# Minibinder interface design against an archaeal ribonuclease HI family protein

A tyrosine at the end of a helix marks the site on this target, an archaeal ribonuclease HI family protein. Beside it lie a strand with accessible backbone and loops carrying acidic side chains. All structures and binding effects described here are computed; none are measured.

Target sequence: MLKISTDGASRGNPGAAACSYIIKDENGTLIESYVEFLGETTNNVAEYTAIIRALTKAHLYSDPYLTIYSDSQLAIRQITGLYKIHKPHLQNLYTEVKKLSAQYQHVSWEHVPRTNPDIALCDRLCNEELDRHRI

Starting binder, 69 residues: SAYALALERYSSWRASAKSDPAERAILERARERLERLRGESREVIDRLFIALYKELREARRERRRREQQ

Predicted complex (target, then binder):
């Protein structure tokens, strides 16, 4: 099983944005970390993009079981079906998440606080990436 | 650099397997491959860690099967 922490950050909403993920095994072994500058977008798009990037990359590891951690209550509740999605651009991202998730035997979704150490590391990676792109 | 991050990744992997001879053998081969990847792209280095994950997972599954017999 892969345990994946994801984060999206923006400076402004919309603003300069980045996404990040950290992949660990079930014993906490660091497998991979990733960060990407997204240009101008919203925080919610950055959060979804982090999840999409993680689901895409994790497929290469051929593990049928994932747990995805996010501090975005909105994204987790939308993906697990507790919230309806009204904005068309978020509906498109949700559809991509579901398509990618179908490649796995099971994906667990967990909301965690920002103080979670792996979420905090993702946030730091995002902020360092944003700092590299300042004008 | 991608290689500097790869050394940190490898160190975490080595710590996770230090008590199991089959896993240590897998990690020693991976270390030898990693040493040849200095200067390579993240994508090339990632292929090593993807293969390493698959090998370790299979070794752990095989050990569990034997323990259940």
């Amino acid at each position: 099983m892969l345990k994946i922490s994801t984060d999206g950050a923006s400076r402004g909403n919309p603003g300069a944005a980045a996404c990040s993920y950290i992949i660990k095994d079930e014993n906490g072994t660091l497998i991979e970390s990733y960060v990407e500058f997204l240009g101008e977008t919203t925080n919610n798009v950055a959060e979804y993009t982090a999840i999409i990037r993680a689901l895409t990359k994790a497929h290469l590891y051929s593990d049928p079981y994932l747990t995805i951690y996010s501090d975005s209550q909105l994204a987790i509740r939308q993906i697990t079906g507790l919230y309806k999605i009204h904005k068309p651009h978020l509906q498109n991202l949700y559809t991509e998440v579901k398509k990618l998730s179908a490649q796995y035997q099971h994906v667990s979704w967990e909301h965690v606080p920002r103080t979670n150490p792996d979420i905090a590391l993702c946030d730091r990676l995002c902020n360092e990436e944003l700092d590299r792109h300042r004008i | 650099s991608a290689y500097a991050l790869a050394l940190e990744r490898y160190s975490s992997w080595r710590a996770s397997a230090k008590s199991d001879p089959a896993e240590r053998a897998i990690l020693e081969r991976a270390r030898e491959r990693l040493e040849r990847l200095r200067g390579e792209s993240r994508e090339v280095i990632d292929r090593l860690f993807i293969a390493l994950y698959k090998e370790l997972r299979e070794a752990r599954r095989e050990r569990r099967r034997r323990e259940q017999q």

The binder's first helix runs along target T29 to E32. Its third helix covers that tyrosine, target Y61, and reaches target E32 and K57 on one side and D25 and D63 on the other. Every substitution is on the binder, and each design is compared with the reference, the best design so far.

## 1. R9->Q, K54->Y, R60->A

With R9->Q, K54->Y and R60->A on the binder, predicted affinity falls far below the reference. In the reference, R9 hydrogen-bonds to the target I31 backbone, K54 rests against target Y61, and R60 forms a salt bridge with target D25. The variant has no reliable placement, and the loss cannot be assigned to one substitution.

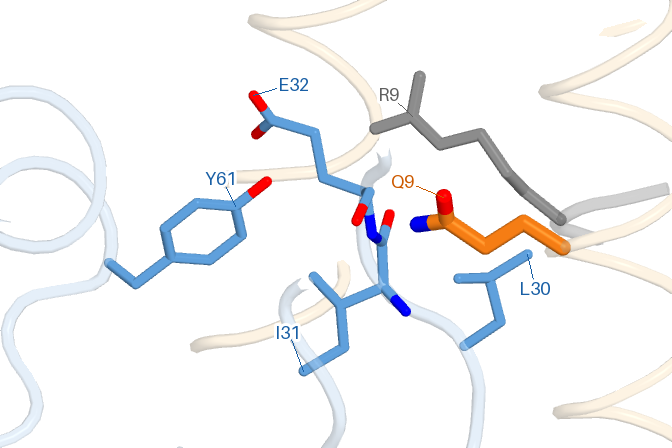
R9->Q laid onto the reference pose near target L30, I31, E32 and Y61, with the old side chain gray, the new one orange and target residues blue. Only one of the repeated predictions is pictured each time, with dashes for its possible hydrogen bonds; the text counts only contacts that most of the models share.

## 2. F49->W

Relative to the reference, F49->W seems to disfavor complex formation in the model. Either ring, on the third helix, only grazes target Y61, and binder S12 gains contact with target L30. These contacts do not explain the decline.

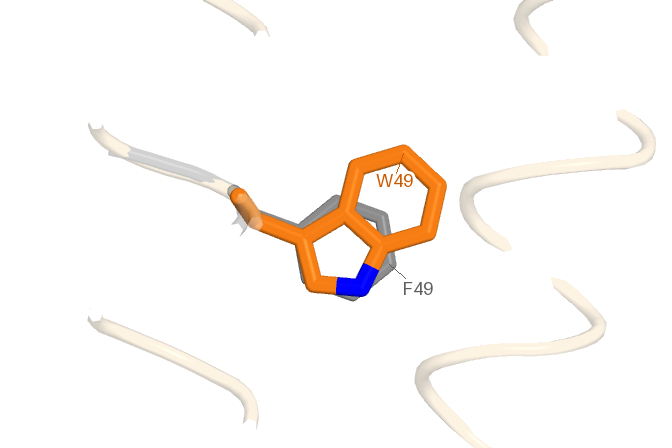
F49->W, with no target residue close enough to draw.

## 3. W13->I, R57->N, R60->H

The predicted outcome of W13->I, R57->N and R60->H is a large loss of binding. The substitutions remove the ring lying over target T29 and I31 and the arginines paired with target D63 and D25. No dependable pose remains. Shorter, largely neutral side chains plausibly serve those aspartates poorly, though the lost ring may also contribute.

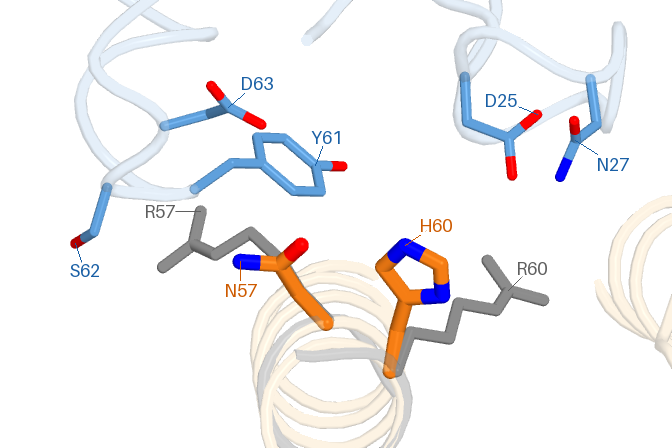
R57->N and R60->H laid onto the reference pose near target D25, Y61, S62 and D63.

## 4. I50->F

What I50->F does, in the prediction, is sharply reduce binding. I50 nestles against target L60 and Y61 from the third helix, whereas the phenylalanine variant cannot be placed with confidence. Both residues are hydrophobic, so shape is the likely problem: a rigid ring may not fit where isoleucine does.

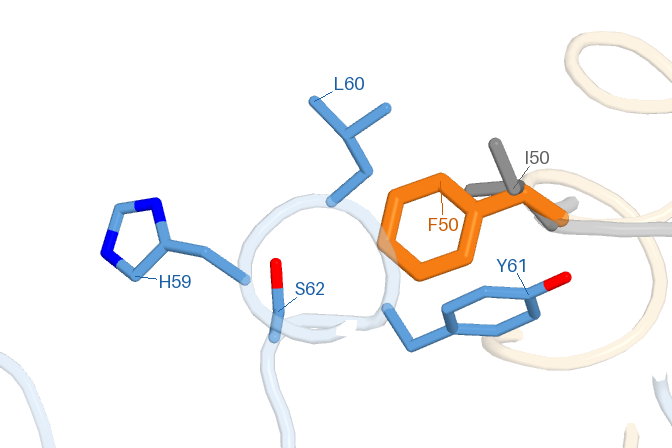
I50->F laid onto the reference pose near target H59, L60, Y61 and S62.

## 5. R9->L, D46->S, I50->G

With R9->L, D46->S and I50->G in place, the binder is predicted to underperform the reference badly. Leucine lacks R9's hydrogen-bonding group, serine lacks the charge that pairs D46 with target K57, and glycine offers nothing to target L60 and Y61. The pose is uncertain, and any of these changes could be responsible.

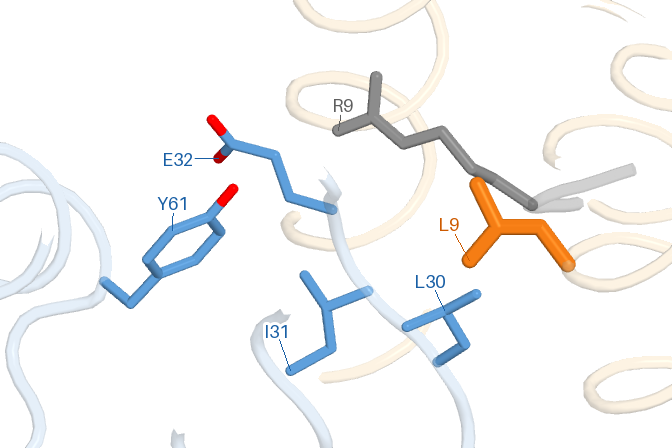
R9->L near target L30, I31, E32 and Y61.

## 6. D46->N

With D46->N on the binder, predicted affinity decreases. D46 sits near the like charge of target E32 but forms a salt bridge with target K57. Asparagine, similar in size and neutral, only brushes them. Binder R42 also loses its bonds to target E32 and the S33 backbone, and binder S12 its bond to the target L30 backbone. The aspartate apparently supports a wider polar network, which outweighs the nearby repulsion.

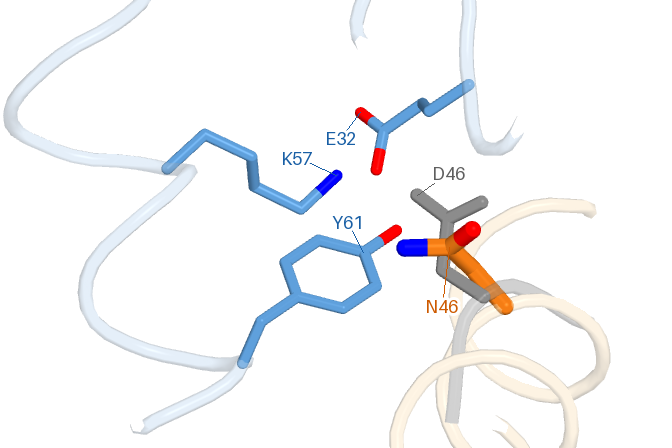
D46->N near target E32, K57 and Y61.

## 7. K54->F

Relative to the reference, K54->F seems to strongly disfavor the modelled complex. The ring keeps lysine's contact with target Y61 and adds target S62, while binder R9 gains a hydrogen bond to that tyrosine. However, binder W13 leaves target T29, binder Y53 leaves target L2, and binder R42 releases the target S33 backbone. The local gain appears to disturb the fit of both helices.

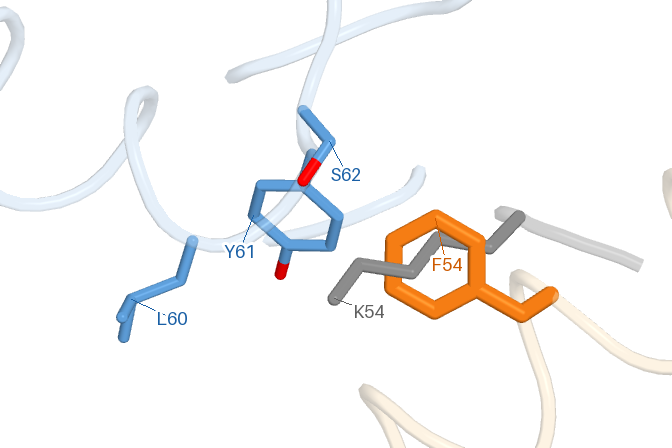
K54->F near target L60, Y61 and S62.

## 8. D46->G

The computed outcome of D46->G is a large loss of binding. Glycine makes no lasting target contact, and the same bonds from binder S12 and R42 disappear as with asparagine. This again suggests that the salt bridge to target K57 matters. Glycine's poor helix propensity may add to the cost.

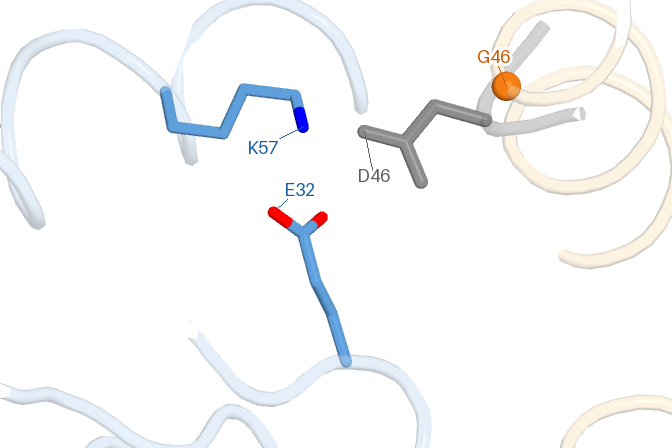
D46->G near target E32 and K57.

## 9. D46->I, F49->N, R61->H

What D46->I, F49->N and R61->H are predicted to do is greatly reduce binding. N49 gains hydrogen bonds to target Y61 and the I31 backbone, and binder position 61 stays clear of the target. But I46 only skims target K57, and binder R42 again loses target E32. The pattern resembles the other D46 substitutions, without isolating a cause.

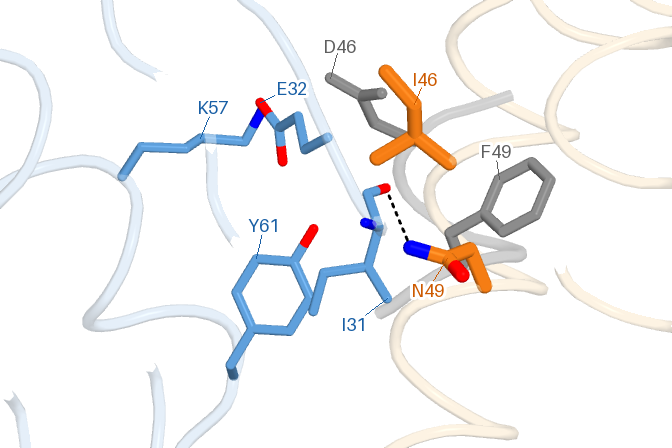
D46->I and F49->N near target I31, E32, K57 and Y61.

## 10. R36->Q, V44->T, E58->R

With R36->Q, V44->T and E58->R in place, the binder is predicted to outperform the reference, and it becomes the new one. Position 36 on the second helix and positions 44 and 58 on the third make no steady target contact, before or after. Binder R9 and S12 now lean against target L30. The effect is presumably indirect, and no single substitution can be credited.

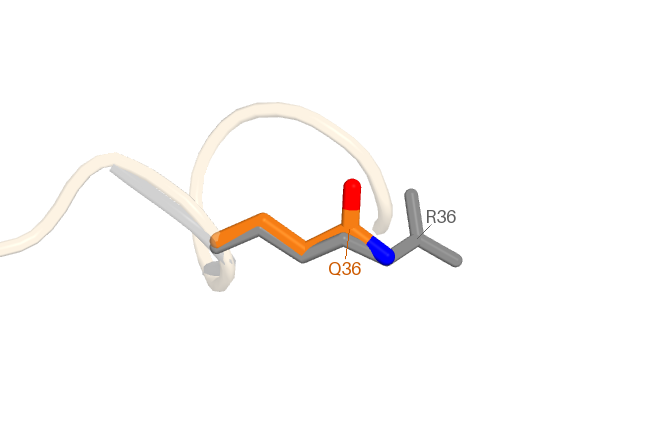
R36->Q, with no target residue close enough to draw.

## 11. E8->L

With E8->L on the binder, predicted affinity increases, and this design becomes the reference. The glutamate on the first helix has no stable target contact; leucine lightly touches target L30. Neighboring binder R9 gains contact with target I31 and a hydrogen bond to target Y61. A nonpolar, helix-friendly residue may help seat this helix beside a hydrophobic part of the target.

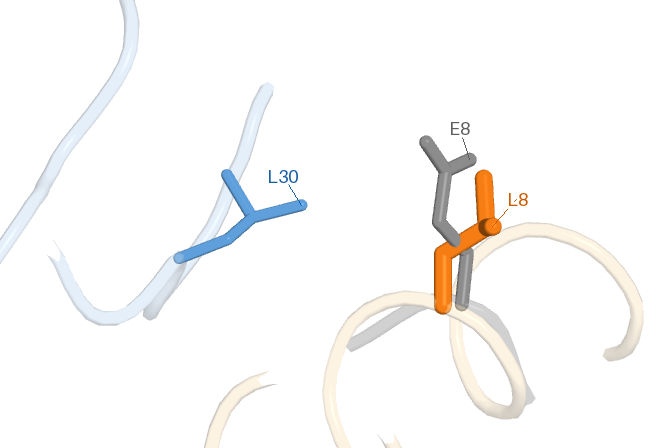
E8->L near target L30.

## 12. S12->G, R42->L, K54->S

Relative to the reference, S12->G, R42->L and K54->S seem to disfavor complex formation in the prediction. G12 loses the hydrogen bond to the target L30 backbone, and L42 gives up target E32 and S33. In this reference, K54 also bonds to the target L60 backbone; S54 bonds to that of Y61 instead. Binder R9 loses its close fit along target L30 to E32, so the combined changes appear to loosen the strand side.

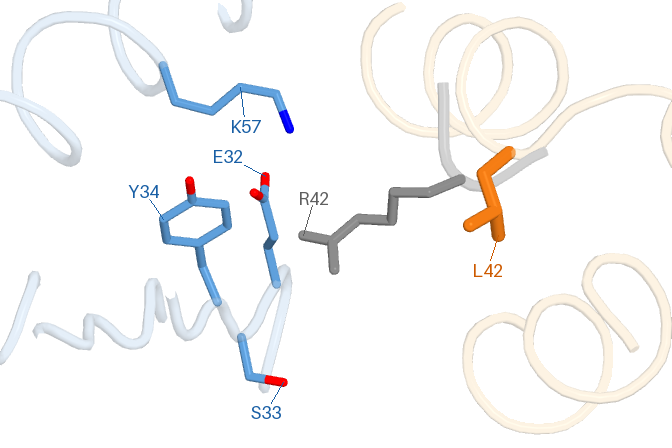
R42->L near target E32, S33, Y34 and K57.

## 13. R42->E, F49->L, K54->F

The modelled outcome of R42->E, F49->L and K54->F is a steep loss of binding. E42 cannot form a salt bridge with acidic target E32 and only grazes target Y34. L49 has no steady contact, while F54 keeps target Y61 but loses the L60 backbone bond. Binder Y53 also loses target L2 and its hydrogen bond to target D63. Since K54->F is already costly alone, the charge reversal's share is unclear.

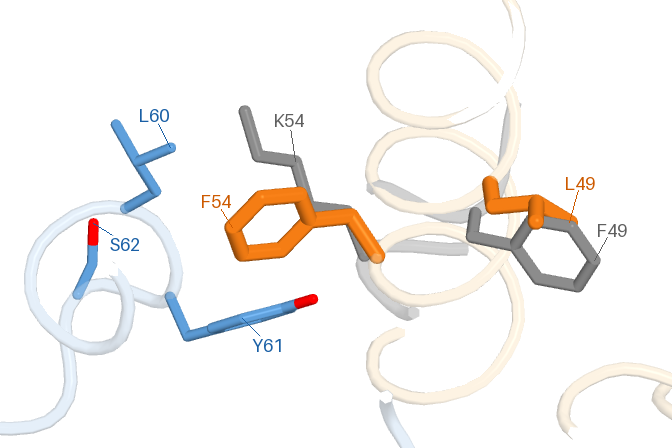
K54->F and F49->L near target L60, Y61 and S62, with the old binder laid onto the new pose.

## 14. S19->D

What S19->D does, by prediction, is leave binding about as it was. Neither residue at this loop position holds a target contact, which probably explains why the added charge is tolerated. The reference keeps serine.

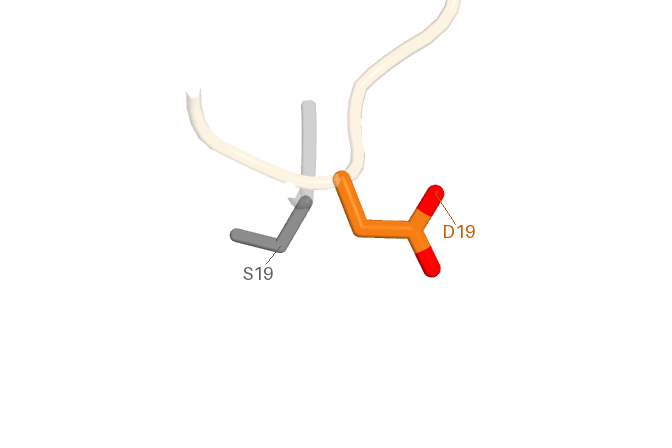
S19->D, with no target residue close enough to draw.

## 15. R9->I, S12->Y, K54->Y

With R9->I, S12->Y and K54->Y in place, the binder is predicted to fall well short of the reference. I9 retains contact with target L30 and E32 but loses arginine's hydrogen bonds. Y12 trades its bond to the target L30 backbone for contact with target L121, and Y54 hardly reaches target L60 and Y61. The pose shifts, and binder W13 leaves target T29 and I31. Added bulk seems a poor replacement for the polar anchors.

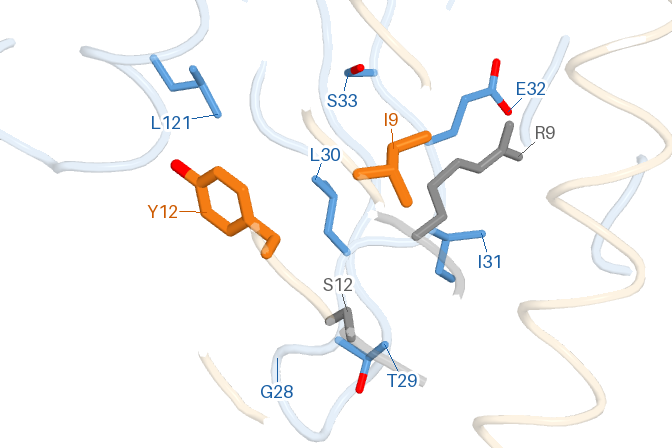
R9->I and S12->Y near target T29 to S33 and L121.

## 16. R9->W, W13->M, R42->V

With R9->W, W13->M and R42->V on the binder, predicted affinity drops sharply. The binder moves: W9 lies against target A120 and L121, M13 brushes target R124, and V42 makes no steady contact. The reference's bonds to the target L30, I31 and S33 backbone are gone. These nonpolar replacements seem unable, together, to hold the binder along the strand.

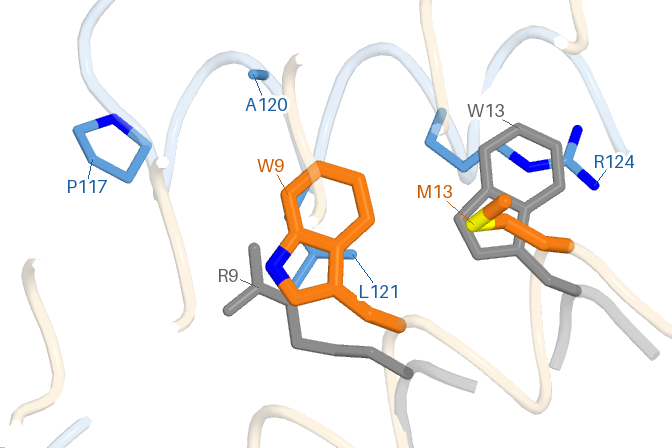
R9->W and W13->M near target P117, A120, L121 and R124, with the old binder laid onto the new pose.

## 17. S16->T, D46->L, Y53->F

Relative to the reference, S16->T, D46->L and Y53->F seem to heavily disfavor the computed complex. T16 keeps a hydroxyl where serine bonds to target T29, but L46 cannot pair with target K57. F53 keeps the ring that sits among target L2, I31 and Y61, without the hydroxyl that bonds to target D63. No trustworthy pose emerges, and with D46 also replaced, the value of that hydroxyl remains unresolved.

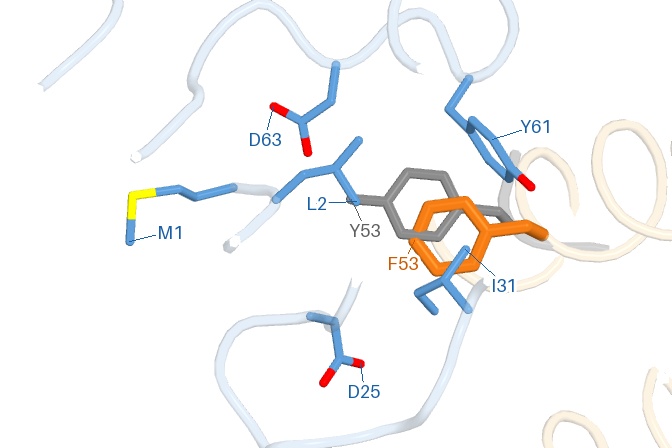
Y53->F laid onto the reference pose near target L2, D25, I31, Y61 and D63.

## 18. K54->L

The predicted outcome of K54->L is a large loss of binding. Leucine still touches target Y61 but cannot hydrogen-bond to the target L60 backbone. Binder R9 gains a salt bridge with target E32, yet both it and binder W13 slip off target I31. As with phenylalanine, nonpolar contact is apparently not enough. Lysine's flexible chain and charged tip may suit this helix end, where backbone carbonyls are available.

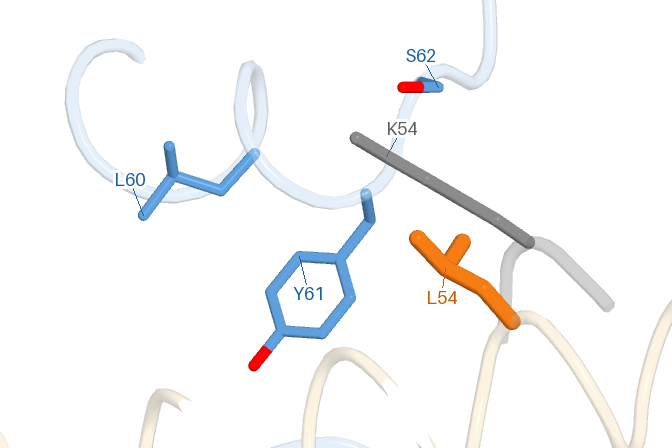
K54->L near target L60, Y61 and S62.

## 19. W13->F

What W13->F does, in the model, is boost binding, and the substitution is kept. Phenylalanine lies against target T29 and I31, just as tryptophan does. The smaller ring may fit more comfortably, but the contacts alone do not explain the gain.

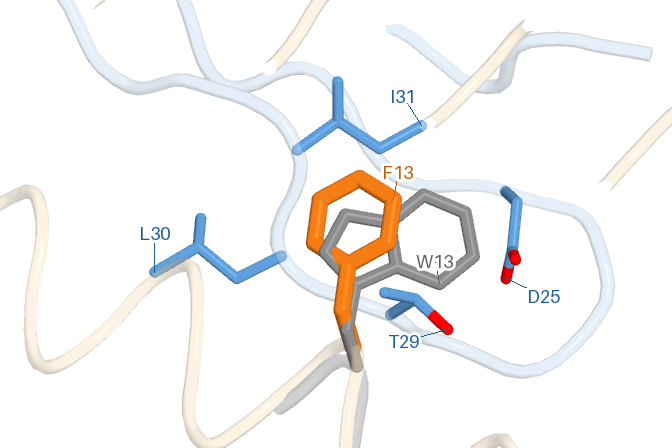
W13->F near target D25, T29, L30 and I31.

## What the target wants from a binder

Design 19 is the best overall, with a confidently modelled interface and predicted binding far better than the start. It carries E8->L, W13->F, R36->Q, V44->T and E58->R.

Final binder: SAYALALLRYSSFRASAKSDPAERAILERARERLEQLRGESRETIDRLFIALYKELRRARRERRRREQQ

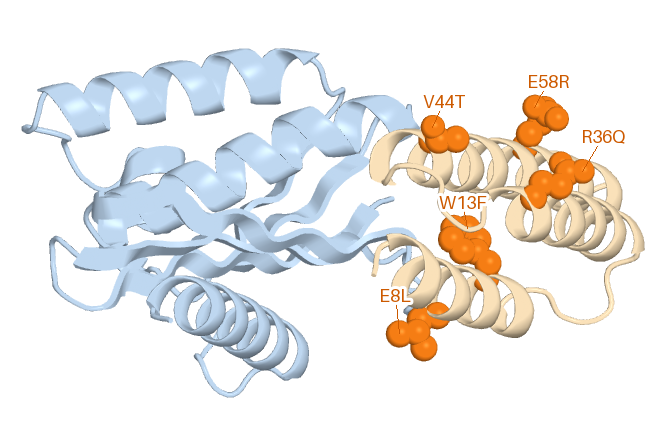
The final complex, with the target pale blue, the binder pale orange and side chains that differ from the start as orange spheres.

On the first helix, the predictions favor hydrogen bonds to the target backbone with nonpolar residues alongside. Binder R9 bonds to target I31 and binder S12 to target L30, although neither is substituted alone. Leucine is preferred to glutamate at binder position 8, and phenylalanine to tryptophan at position 13, over target T29 and I31.

On the third helix, they favor a close fit around target Y61 from binder I50, Y53 and K54, flanked by complementary charges. Binder R42 pairs with target E32, binder D46 with target K57, and binder R57 with target D63, which also hydrogen-bonds to binder Y53. Single substitutions support D46, I50 and K54 directly; the case for R42, Y53 and R57 rests on contacts and combined changes.

The predictions argue against neutralizing binder D46, enlarging F49 to tryptophan, putting a ring at position 50, or replacing K54 with a large hydrophobic residue. They favor keeping the polar anchors and compact core, then refining the residues around them.